# Fitting a nanobody to the strand and helix of a DUF2969 protein

This site asks a binder to satisfy several kinds of chemistry at once. A strand offers backbone hydrogen bonds, and beside it a helix presents leucines among glutamates, so covering the nonpolar surface means approaching charges that are costly to take out of water. The target is a DUF2969 domain-containing protein from Limosilactobacillus, possibly a single domain of it, and the binder is a nanobody.

Target sequence: MSKKDKKVEVSVKDIERHNQPVQQIFIGDRLIGEVVTDNERFKAMLISNQSEFYVRSQEEGLEIVLQQYHLHQH

Starting nanobody: QLQLVESGGGLVQAGGSLRLSCTASGFTLYMGWFRQGPGKEREFVASIRYGGSSTYYADSVKGRFTISRDNAKNTLYLQMNSLKSEDTAVYYCATSNYYGADFRDLGDYDYWGKGTRVTVSS

Folding the sequences together gives this model.
Amino acid sequence: MSKKDKKVEVSVKDIERHNQPVQQIFIGDRLIGEVVTDNERFKAMLISNQSEFYVRSQEEGLEIVLQQYHLHQH
Amino acid sequence: QLQLVESGGGLVQAGGSLRLSCTASGFTLYMGWFRQGPGKEREFVASIRYGGSSTYYADSVKGRFTISRDNAKNTLYLQMNSLKSEDTAVYYCATSNYYGADFRDLGDYDYWGKGTRVTVSS
């Protein structure tokens, strides 16, 4: 079996919670973070440590979640 | 299954411009353009990350081509300016949802469109 490098599959699921759009971010089947849209503001939240980041866009939130996930891997 | 549909190809005079589009049917983390000229292998043209902050270009197109994306429309663009006869090719849209992929490596892209033909006449 050919071995790929340390590439991990990213997927998203768009849901609505309390009338707010939420983008859930997964590595494989594991939820690792969310980006919540609240009144034209965006908040990224990490599942592992519940850290929150206010960001300027949904895209920035996704990038922060992925960056933080990568930093916490050995 | 994720689908990619390219459009915007055509016949153009050398020095002219074209804008290619590619619409994806779902989430795409990385998107890129590749091309295959007559009798040649498919080669990297440009790629872009989800947030648009990181773009990469083949040396042969730097300064002439601009890649961009509109995530609200799941659409990738390639603005091609100062076209040369060497740019004649079928242009393919490709995507990868793997974090850590090499954006320039054709083997790291999992989904491909059918292509759109660009012909540059001298």
């Amino acid at each position: 079996m050919s071995k790929k490098d340390k590439k991990v599959e990213v997927s998203v699921k768009d849901i609505e919670r309390h009338n707010q759009p939420v983008q859930q971010i997964f590595i494989g089947d594991r939820l690792i973070g969310e980006v919540v849209t609240d009144n034209e503001r965006f908040k990224a939240m990490l599942i592992s440590n519940q850290s929150e980041f206010y960001v300027r866009s949904q895209e920035e939130g996704l990038e922060i979640v992925l960056q933080q996930y990568h930093l916490h891997q050995h | 299954q994720l689908q990619l549909v390219e459009s915007g190809g055509g016949l153009v005079q050398a020095g002219g411009s074209l804008r290619l589009s590619c619409t994806a049917s779902g989430f795409t983390l990385y998107m890129g353009w590749f091309r295959q000229g007559p009798g040649k292998e498919r080669e990297f043209v440009a790629s872009i990350r989800y947030g648009g902050s990181s773009t990469y270009y083949a040396d042969s197109v730097k300064g002439r081509f601009t890649i961009s994306r509109d995530n609200a429309k799941n659409t990738l663009y390639l603005q091609m300016n100062s076209l040369k006869s060497e740019d004649t090719a079928v242009y393919y849209c490709a995507t990868s949802n793997y974090y850590g992929a090499d954006f320039r490596d054709l083997g790291d892209y999992d989904y491909w469109g059918k292509g759109t033909r660009v012909t540059v006449s001298s």

All structures and effects on binding here are computed, and none has been tested by experiment. Residues are numbered sequentially along each chain, without an antibody numbering scheme.

In the starting model, the binder's Phe27 bridges the target's strand (Val10, Ser11, Val12) and helix (Leu62). Binder Asn97 and Tyr99 pair their backbones with target Val10 and Val8, respectively, while binder Tyr50 and Gly51 face the helix. This design is the first running best, and each mutant is built on the running best of the moment.

## 1. R49N

As long as R49N is the only mutation, the binder is predicted to track the running best closely. Binder Arg49 only grazes target Glu63, and asparagine does the same. Despite the opposite charges, there seems to be no useful salt bridge to lose. The starting design stays.

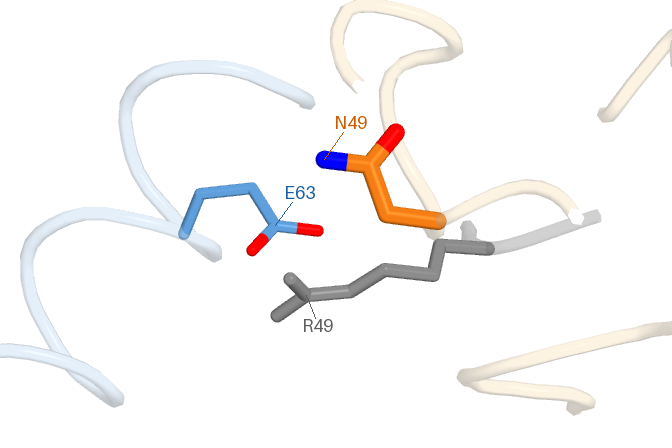
R49N beside target Glu63, with the old side chain in gray, the new one in orange and the target in blue. In every panel, a dashed line is a polar contact in that particular model; some don't hold up in repeat predictions, and the text doesn't count them.

## 2. R49N/G51A/G100R

The predicted consequence of R49N/G51A/G100R is strengthened binding. Binder Asn49 now rests against target Glu63, and Ala51 keeps glycine's backbone hydrogen bond to that glutamate while adding packing against it and Glu59. Binder Arg100 finds no lasting partner, where glycine brushed target Lys7. Elsewhere, binder Tyr50 gains a backbone hydrogen bond to Glu63, and Asn97 settles against target Glu9.

A closer fit around Glu63 is a plausible explanation, though no single mutation can take the credit. All three are carried forward.

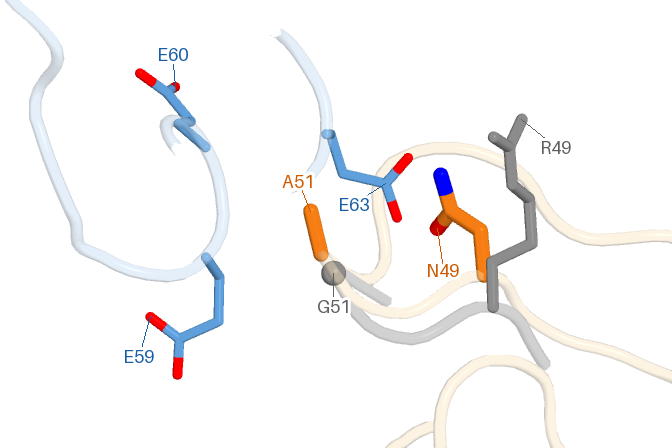
G51A and R49N with target Glu59, Glu60 and Glu63.

## 3. Y50K

Assessed for binding to the target, the Y50K mutant is predicted to hold about as strongly as the running best. Binder Tyr50 lies against target Glu59 and Leu62, and hydrogen-bonds to Gln58 and, through its backbone, to Glu63. Lysine keeps only the Leu62 contact, and binder Ala51 also lets go of Glu63. A positive charge near this acidic helix may offset the losses. Tyrosine is retained.

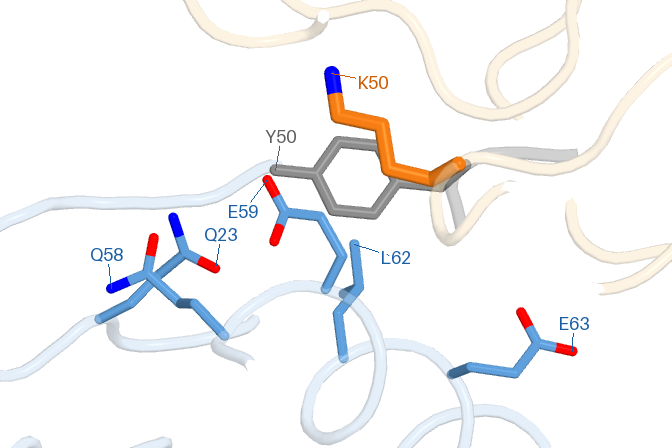
Y50K among target Gln23, Gln58, Glu59, Leu62 and Glu63.

## 4. F27V/Y99M/Y111N

F27V/Y99M/Y111N versus the running best: far weaker, by prediction. The mutant cannot be placed reliably on the target, so only the old contacts guide us. Binder Phe27 spans target Val10, Ser11, Val12 and Leu62, whereas Tyr99 at this stage only skims Val8, Val10 and His70, and Tyr111 skims Glu9. Shrinking the well-packed phenylalanine is the natural suspect, but three aromatic rings go at once and the blame cannot be divided. None of the mutations is kept.

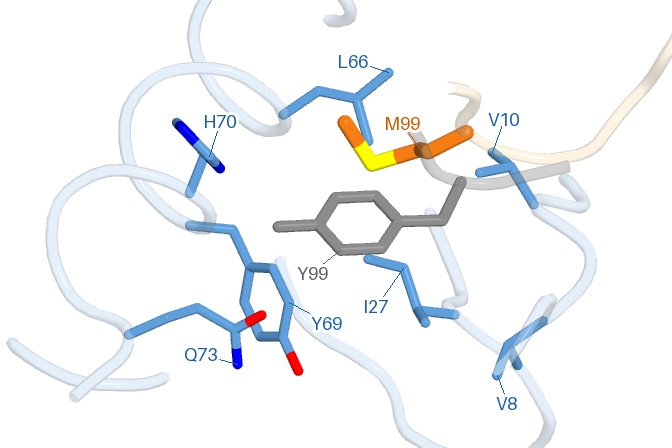
Y99M, with the mutant laid onto the earlier pose, near target residues including Val8, Val10, Leu66 and His70.

## 5. A51Y

In comparison to the running best, the binder carrying A51Y shows a loss of predicted affinity. Alanine fits against target Glu59 and Glu63. Tyrosine instead reaches Gln23 with a hydrogen bond and lies along Gln58, Glu59 and Leu62, and the pose shifts so that the backbone of binder residues 50 to 52 bonds to Glu59.

In exchange, binder Phe27 leaves target Leu62, Leu29 leaves Leu66, and Tyr50 loses its bond to Gln58. The large ring seems to make its contacts by displacing better ones, and alanine stays.

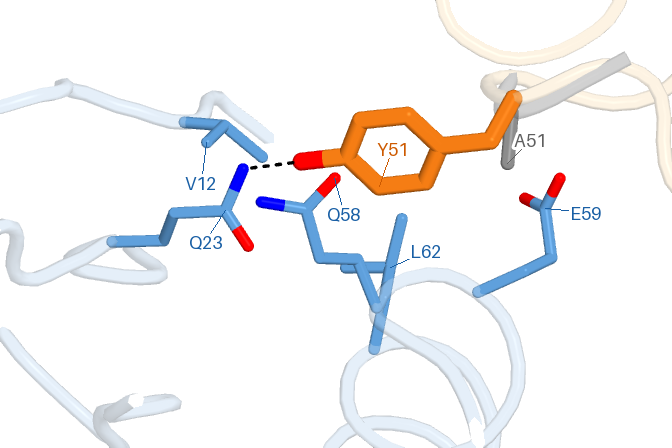
A51Y, with the old binder laid onto the new pose, beside target Val12, Gln23, Gln58, Glu59 and Leu62.

## 6. Y50Q

With Y50Q included, the binder is expected to underperform the running best. Of tyrosine's contacts with target Gln58, Glu59, Leu62 and Glu63, glutamine keeps only Leu62, and binder Ala51 loses its backbone bond to Glu63. Lysine gives up much the same contacts without a penalty, which supports the idea that its charge supplies something a neutral amide cannot. The mutation is dropped.

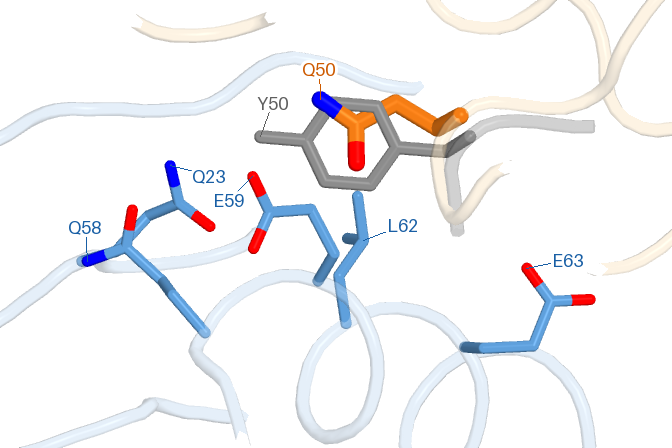
Y50Q with target Gln23, Gln58, Glu59, Leu62 and Glu63.

## 7. N97D

The computed consequence of N97D is weakened binding. Binder Asn97 pairs its backbone with target Val10 and sits against Glu9, while the aspartate mutant has no dependable pose. The two side chains are nearly the same shape, so charge is the likely cause: a carboxylate next to Glu9 would be repelled just where the backbones need to meet. Asparagine stays.

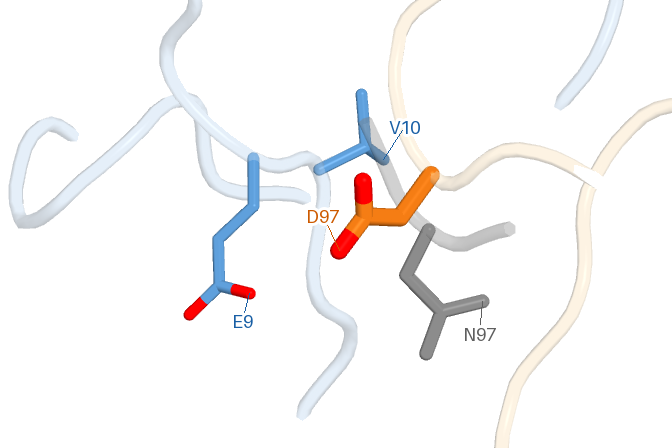
N97D next to target Glu9 and Val10.

## 8. Y50W

When its binding to the target is modelled, the Y50W mutant binds less strongly than the running best. Tryptophan preserves the packing against target Glu59 and Leu62 and the backbone bond to Glu63, but lacks tyrosine's hydrogen bond to Gln58. Binder Tyr99 gains contact with target Val8, while Leu29 loses Leu66 and Asn97 loses Glu9. The bigger ring may be accommodated at the expense of fit elsewhere, and it is not kept.

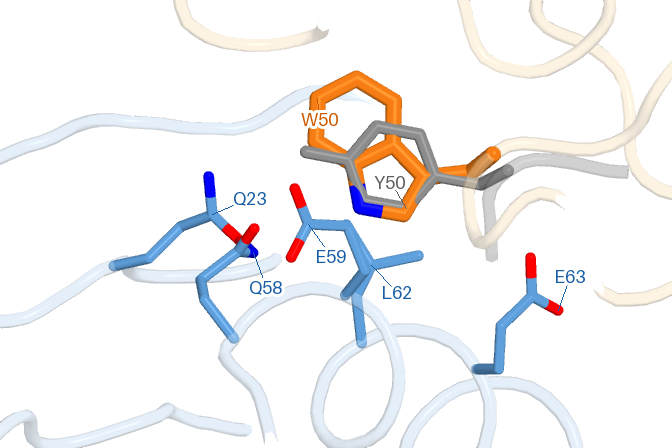
Y50W facing target Gln23, Gln58, Glu59, Leu62 and Glu63.

## 9. L29Y

L29Y against the running best: weaker in the prediction. Binder Leu29 touches both target Val10 on the strand and Leu66 on the helix. Tyrosine contacts only the helix, at Leu62 and Leu66, and a new hydrogen bond from binder Tyr99 to target His70 does not make up the difference. Leucine probably suits this spot because it fills the space between strand and helix, and it is retained.

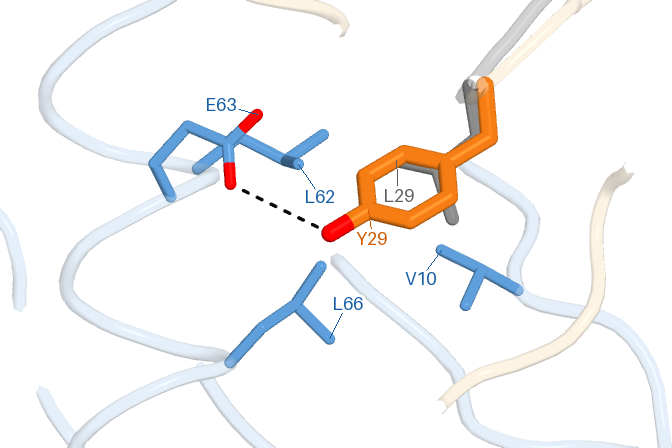
L29Y with target Val10, Leu62, Glu63 and Leu66.

## 10. R100E

Compared with the running best, the binder carrying R100E shows essentially no change in predicted affinity. Binder Arg100 has no persistent partner, and glutamate only brushes target His70. Tolerance of a full charge reversal suggests that this side chain lies outside the working interface, and that its positive charge was not behind the gain in mutant 2. The running best keeps arginine.

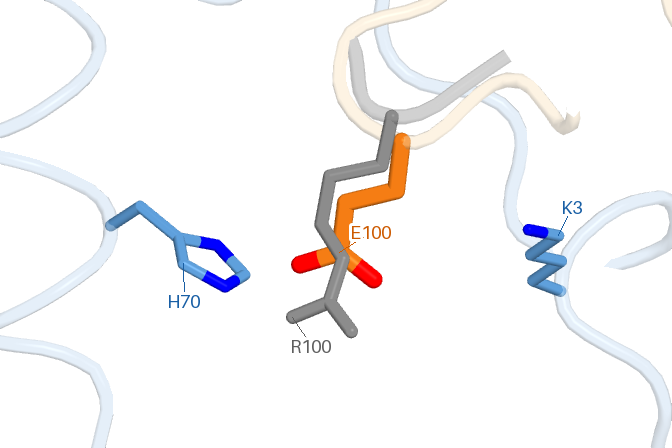
R100E with target Lys3 and His70.

## 11. D108S

With D108S in place, the binder is expected to stay level with the running best. Binder Asp108 forms a salt bridge with target Lys7 in the starting model, but in the running best the two hardly meet. Serine makes no stable contact, and apparently little is lost with so marginal a pairing. Aspartate remains.

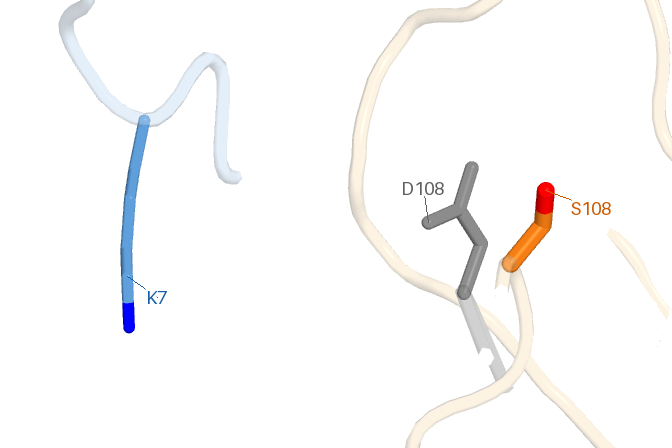
D108S near target Lys7.

## 12. S54T

The consequence of S54T, as modelled, is strengthened binding. Neither serine nor threonine at binder position 54 makes a sustained contact with the target, so the contacts do not explain the gain. A β-branched residue might steady the neighbouring loop, but that is conjecture. S54T joins the running best.

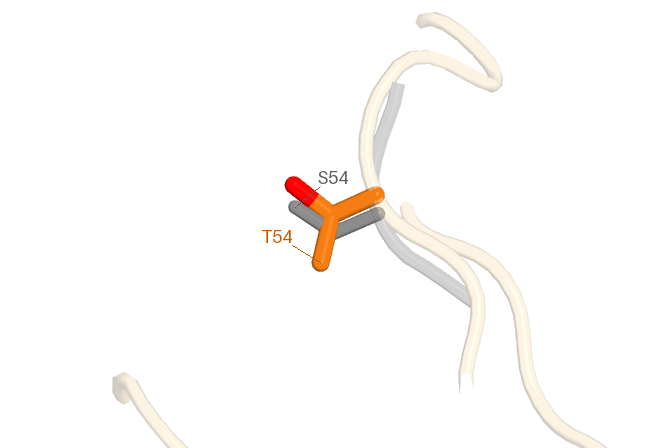
S54T, with no target residue close enough to be drawn.

## 13. N49Y

Assessed against the target, the N49Y mutant is predicted to bind far less strongly than the running best. Binder Asn49 now both touches and hydrogen-bonds to target Glu63, and with tyrosine no trustworthy pose emerges. Long but flexible arginine is tolerated here in the starting design, so the trouble is probably the rigid bulk of a ring close to the helix. Asparagine is kept.

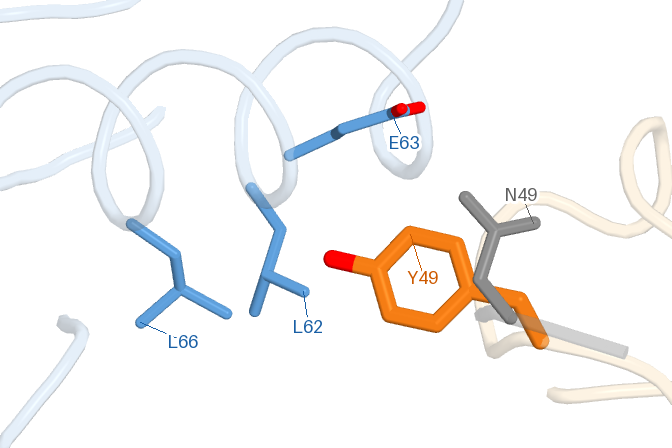
N49Y beside target Leu62, Glu63 and Leu66.

## 14. N97D

N97D versus the running best, which now includes Thr54: far weaker in predicted binding. Binder Asn97 still lies against target Glu9 and pairs with the Val10 backbone, and aspartate again leaves the complex without a reliable arrangement. A loss in both backgrounds strengthens the inference that a negative charge is unwelcome at this position. The mutation is set aside.

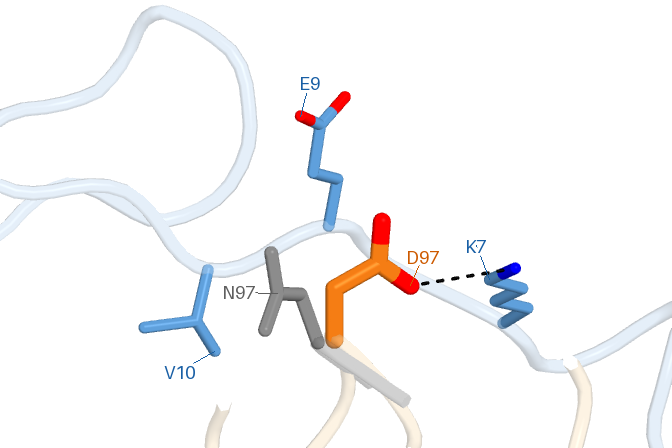
N97D with target Lys7, Glu9 and Val10.

## 15. F27Q/N97I/Y98H

Relative to the running best, the binder carrying F27Q/N97I/Y98H shows a large loss of computed affinity. All three original residues lie along the same extended stretch of target: binder Phe27 on Val10 to Val12 as well as helical Leu62, Asn97 on Glu9 and Val10, and Tyr98 on Lys7 to Glu9. The mutant's pose is too uncertain to read new contacts from. Both mutants that remove Phe27 fare very badly, but neither isolates it. The running best is unchanged.

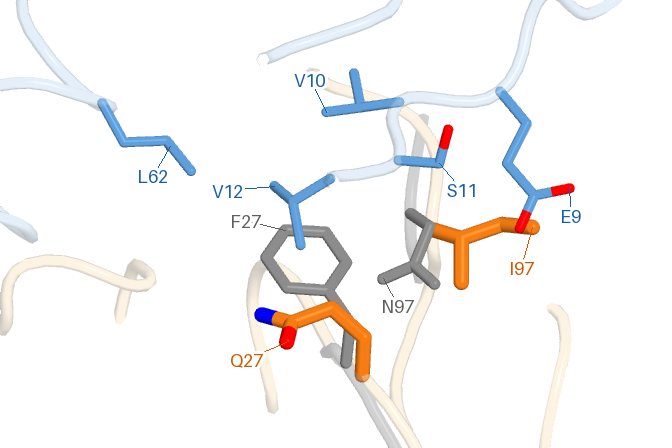
F27Q and N97I, with the mutant laid onto the earlier pose, beside target Glu9, Val10, Ser11, Val12 and Leu62.

## 16. Y98V

As long as Y98V is included, the binder is predicted to outbind the running best by a wide margin. Binder Tyr98 spreads over target Lys7, Val8 and Glu9, whereas valine touches only Val8. Binder Tyr111 gains a hydrogen bond to target Glu9, and Arg100 no longer sits near the like charge of target Lys7. Against that, binder Asp110 comes close to Glu9, and Asn71 loses its hydrogen bond to target Glu59.

Valine favors an extended backbone, so it may support the strand pairing next door while letting the loop sit more comfortably. Y98V is carried forward.

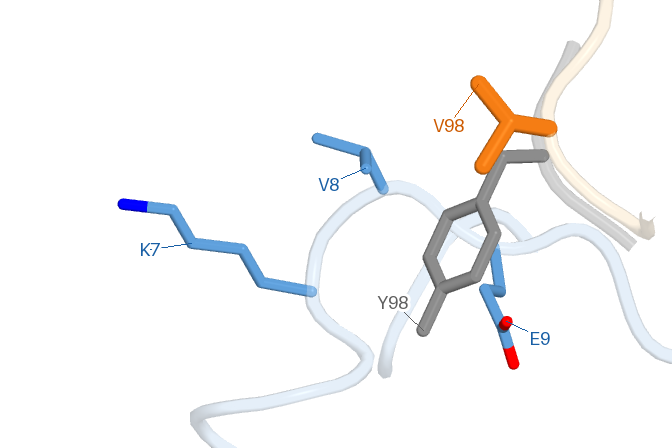
Y98V alongside target Lys7, Val8 and Glu9.

## 17. D105K

The expected consequence of D105K is preserved binding. Neither aspartate nor lysine at binder position 105 engages the target consistently. Although the site is rich in glutamates, adding positive charge away from them appears to bring nothing, and aspartate stays.

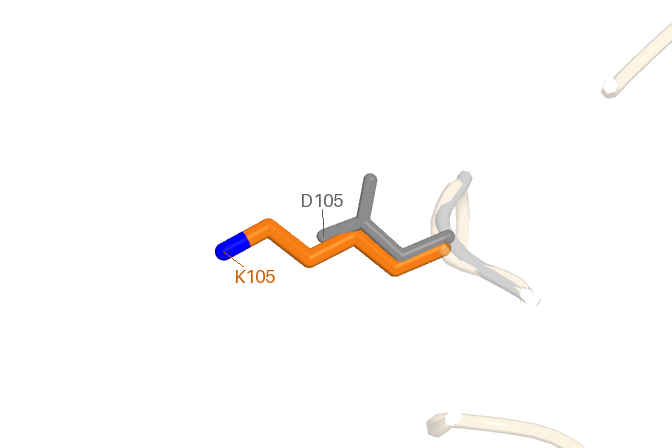
D105K, with no target residue near enough to show.

## 18. V98L

In its modelled binding to the target, the V98L mutant holds less strongly than the running best. Leucine contacts target Lys7 instead of Val8, and the pose shifts. Binder Asn71 regains its hydrogen bond to target Glu59, and Tyr99 pairs with the Val8 backbone but comes away from Leu66.

Leucine and tyrosine both reach Lys7 and both trail valine, which points to compactness or β-branching as the useful property, more than hydrophobicity alone. Valine is retained.

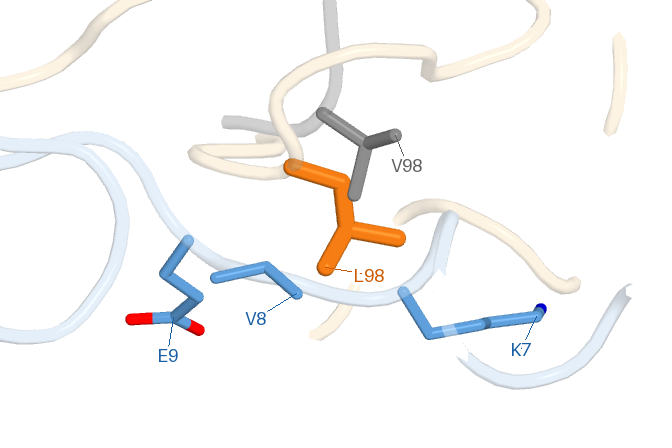
V98L with target Lys7, Val8 and Glu9.

## 19. L106V

L106V versus the running best: predicted to be about equivalent. Binder position 106 has no enduring contact with the target as either leucine or valine, so trimming it presumably leaves the interface alone. The mutation is not adopted.

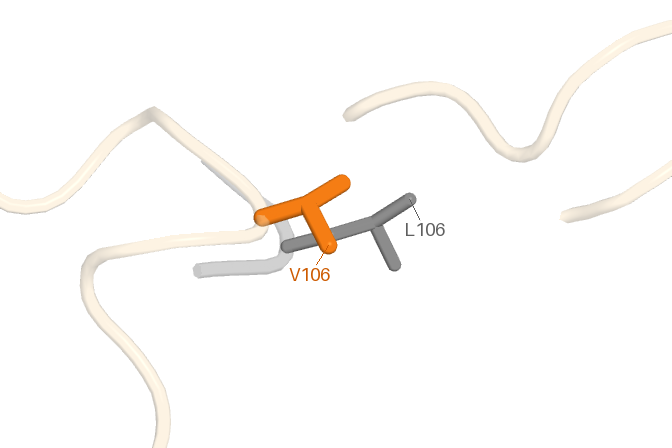
L106V, with no target residue within drawing range.

## The final design and what the target wants

The best design overall is mutant 16, which carries R49N/G51A/S54T/Y98V/G100R. It is predicted to bind far better than the starting nanobody, and its interface is modelled with confidence.

Final sequence: QLQLVESGGGLVQAGGSLRLSCTASGFTLYMGWFRQGPGKEREFVASINYAGSTTYYADSVKGRFTISRDNAKNTLYLQMNSLKSEDTAVYYCATSNVYRADFRDLGDYDYWGKGTRVTVSS

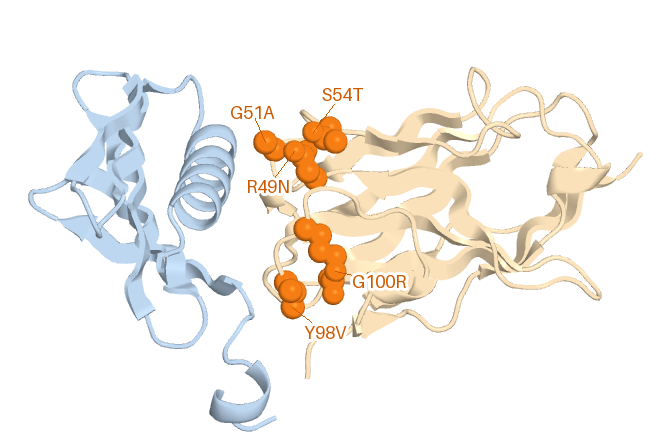
The whole final complex, with the target in pale blue, the binder in pale orange and the side chains that differ from the start as orange spheres.

The predictions favor a binder that joins the target's strand and helix with nonpolar side chains. Binder Phe27 covers Val10 to Val12 and Leu62, Leu29 links Val10 to Leu66, and Tyr99 lies on Leu66 and His70. Leucine does better than tyrosine at position 29, while the case for the two aromatic residues rests on their contacts and on combined mutations.

Along the helix, the models favor backbone hydrogen bonds from binder positions 50 and 51 to target Glu63, with asparagine at 49 and a small residue at 51. Tyrosine suits position 50, and lysine does about as well. Threonine at 54 helps without any steady contact.

Along the strand, they favor neutral asparagine at binder position 97, paired with target Val10, and compact valine at 98 against Val8. The substitutions tried singly at binder positions 100, 105, 106 and 108 matter little. What the predictions advise against is a bulky ring at 49 or 51, glutamine or tryptophan at 50, a negative charge at 97, and a longer side chain at 98, even when such a change brings extra hydrogen bonds.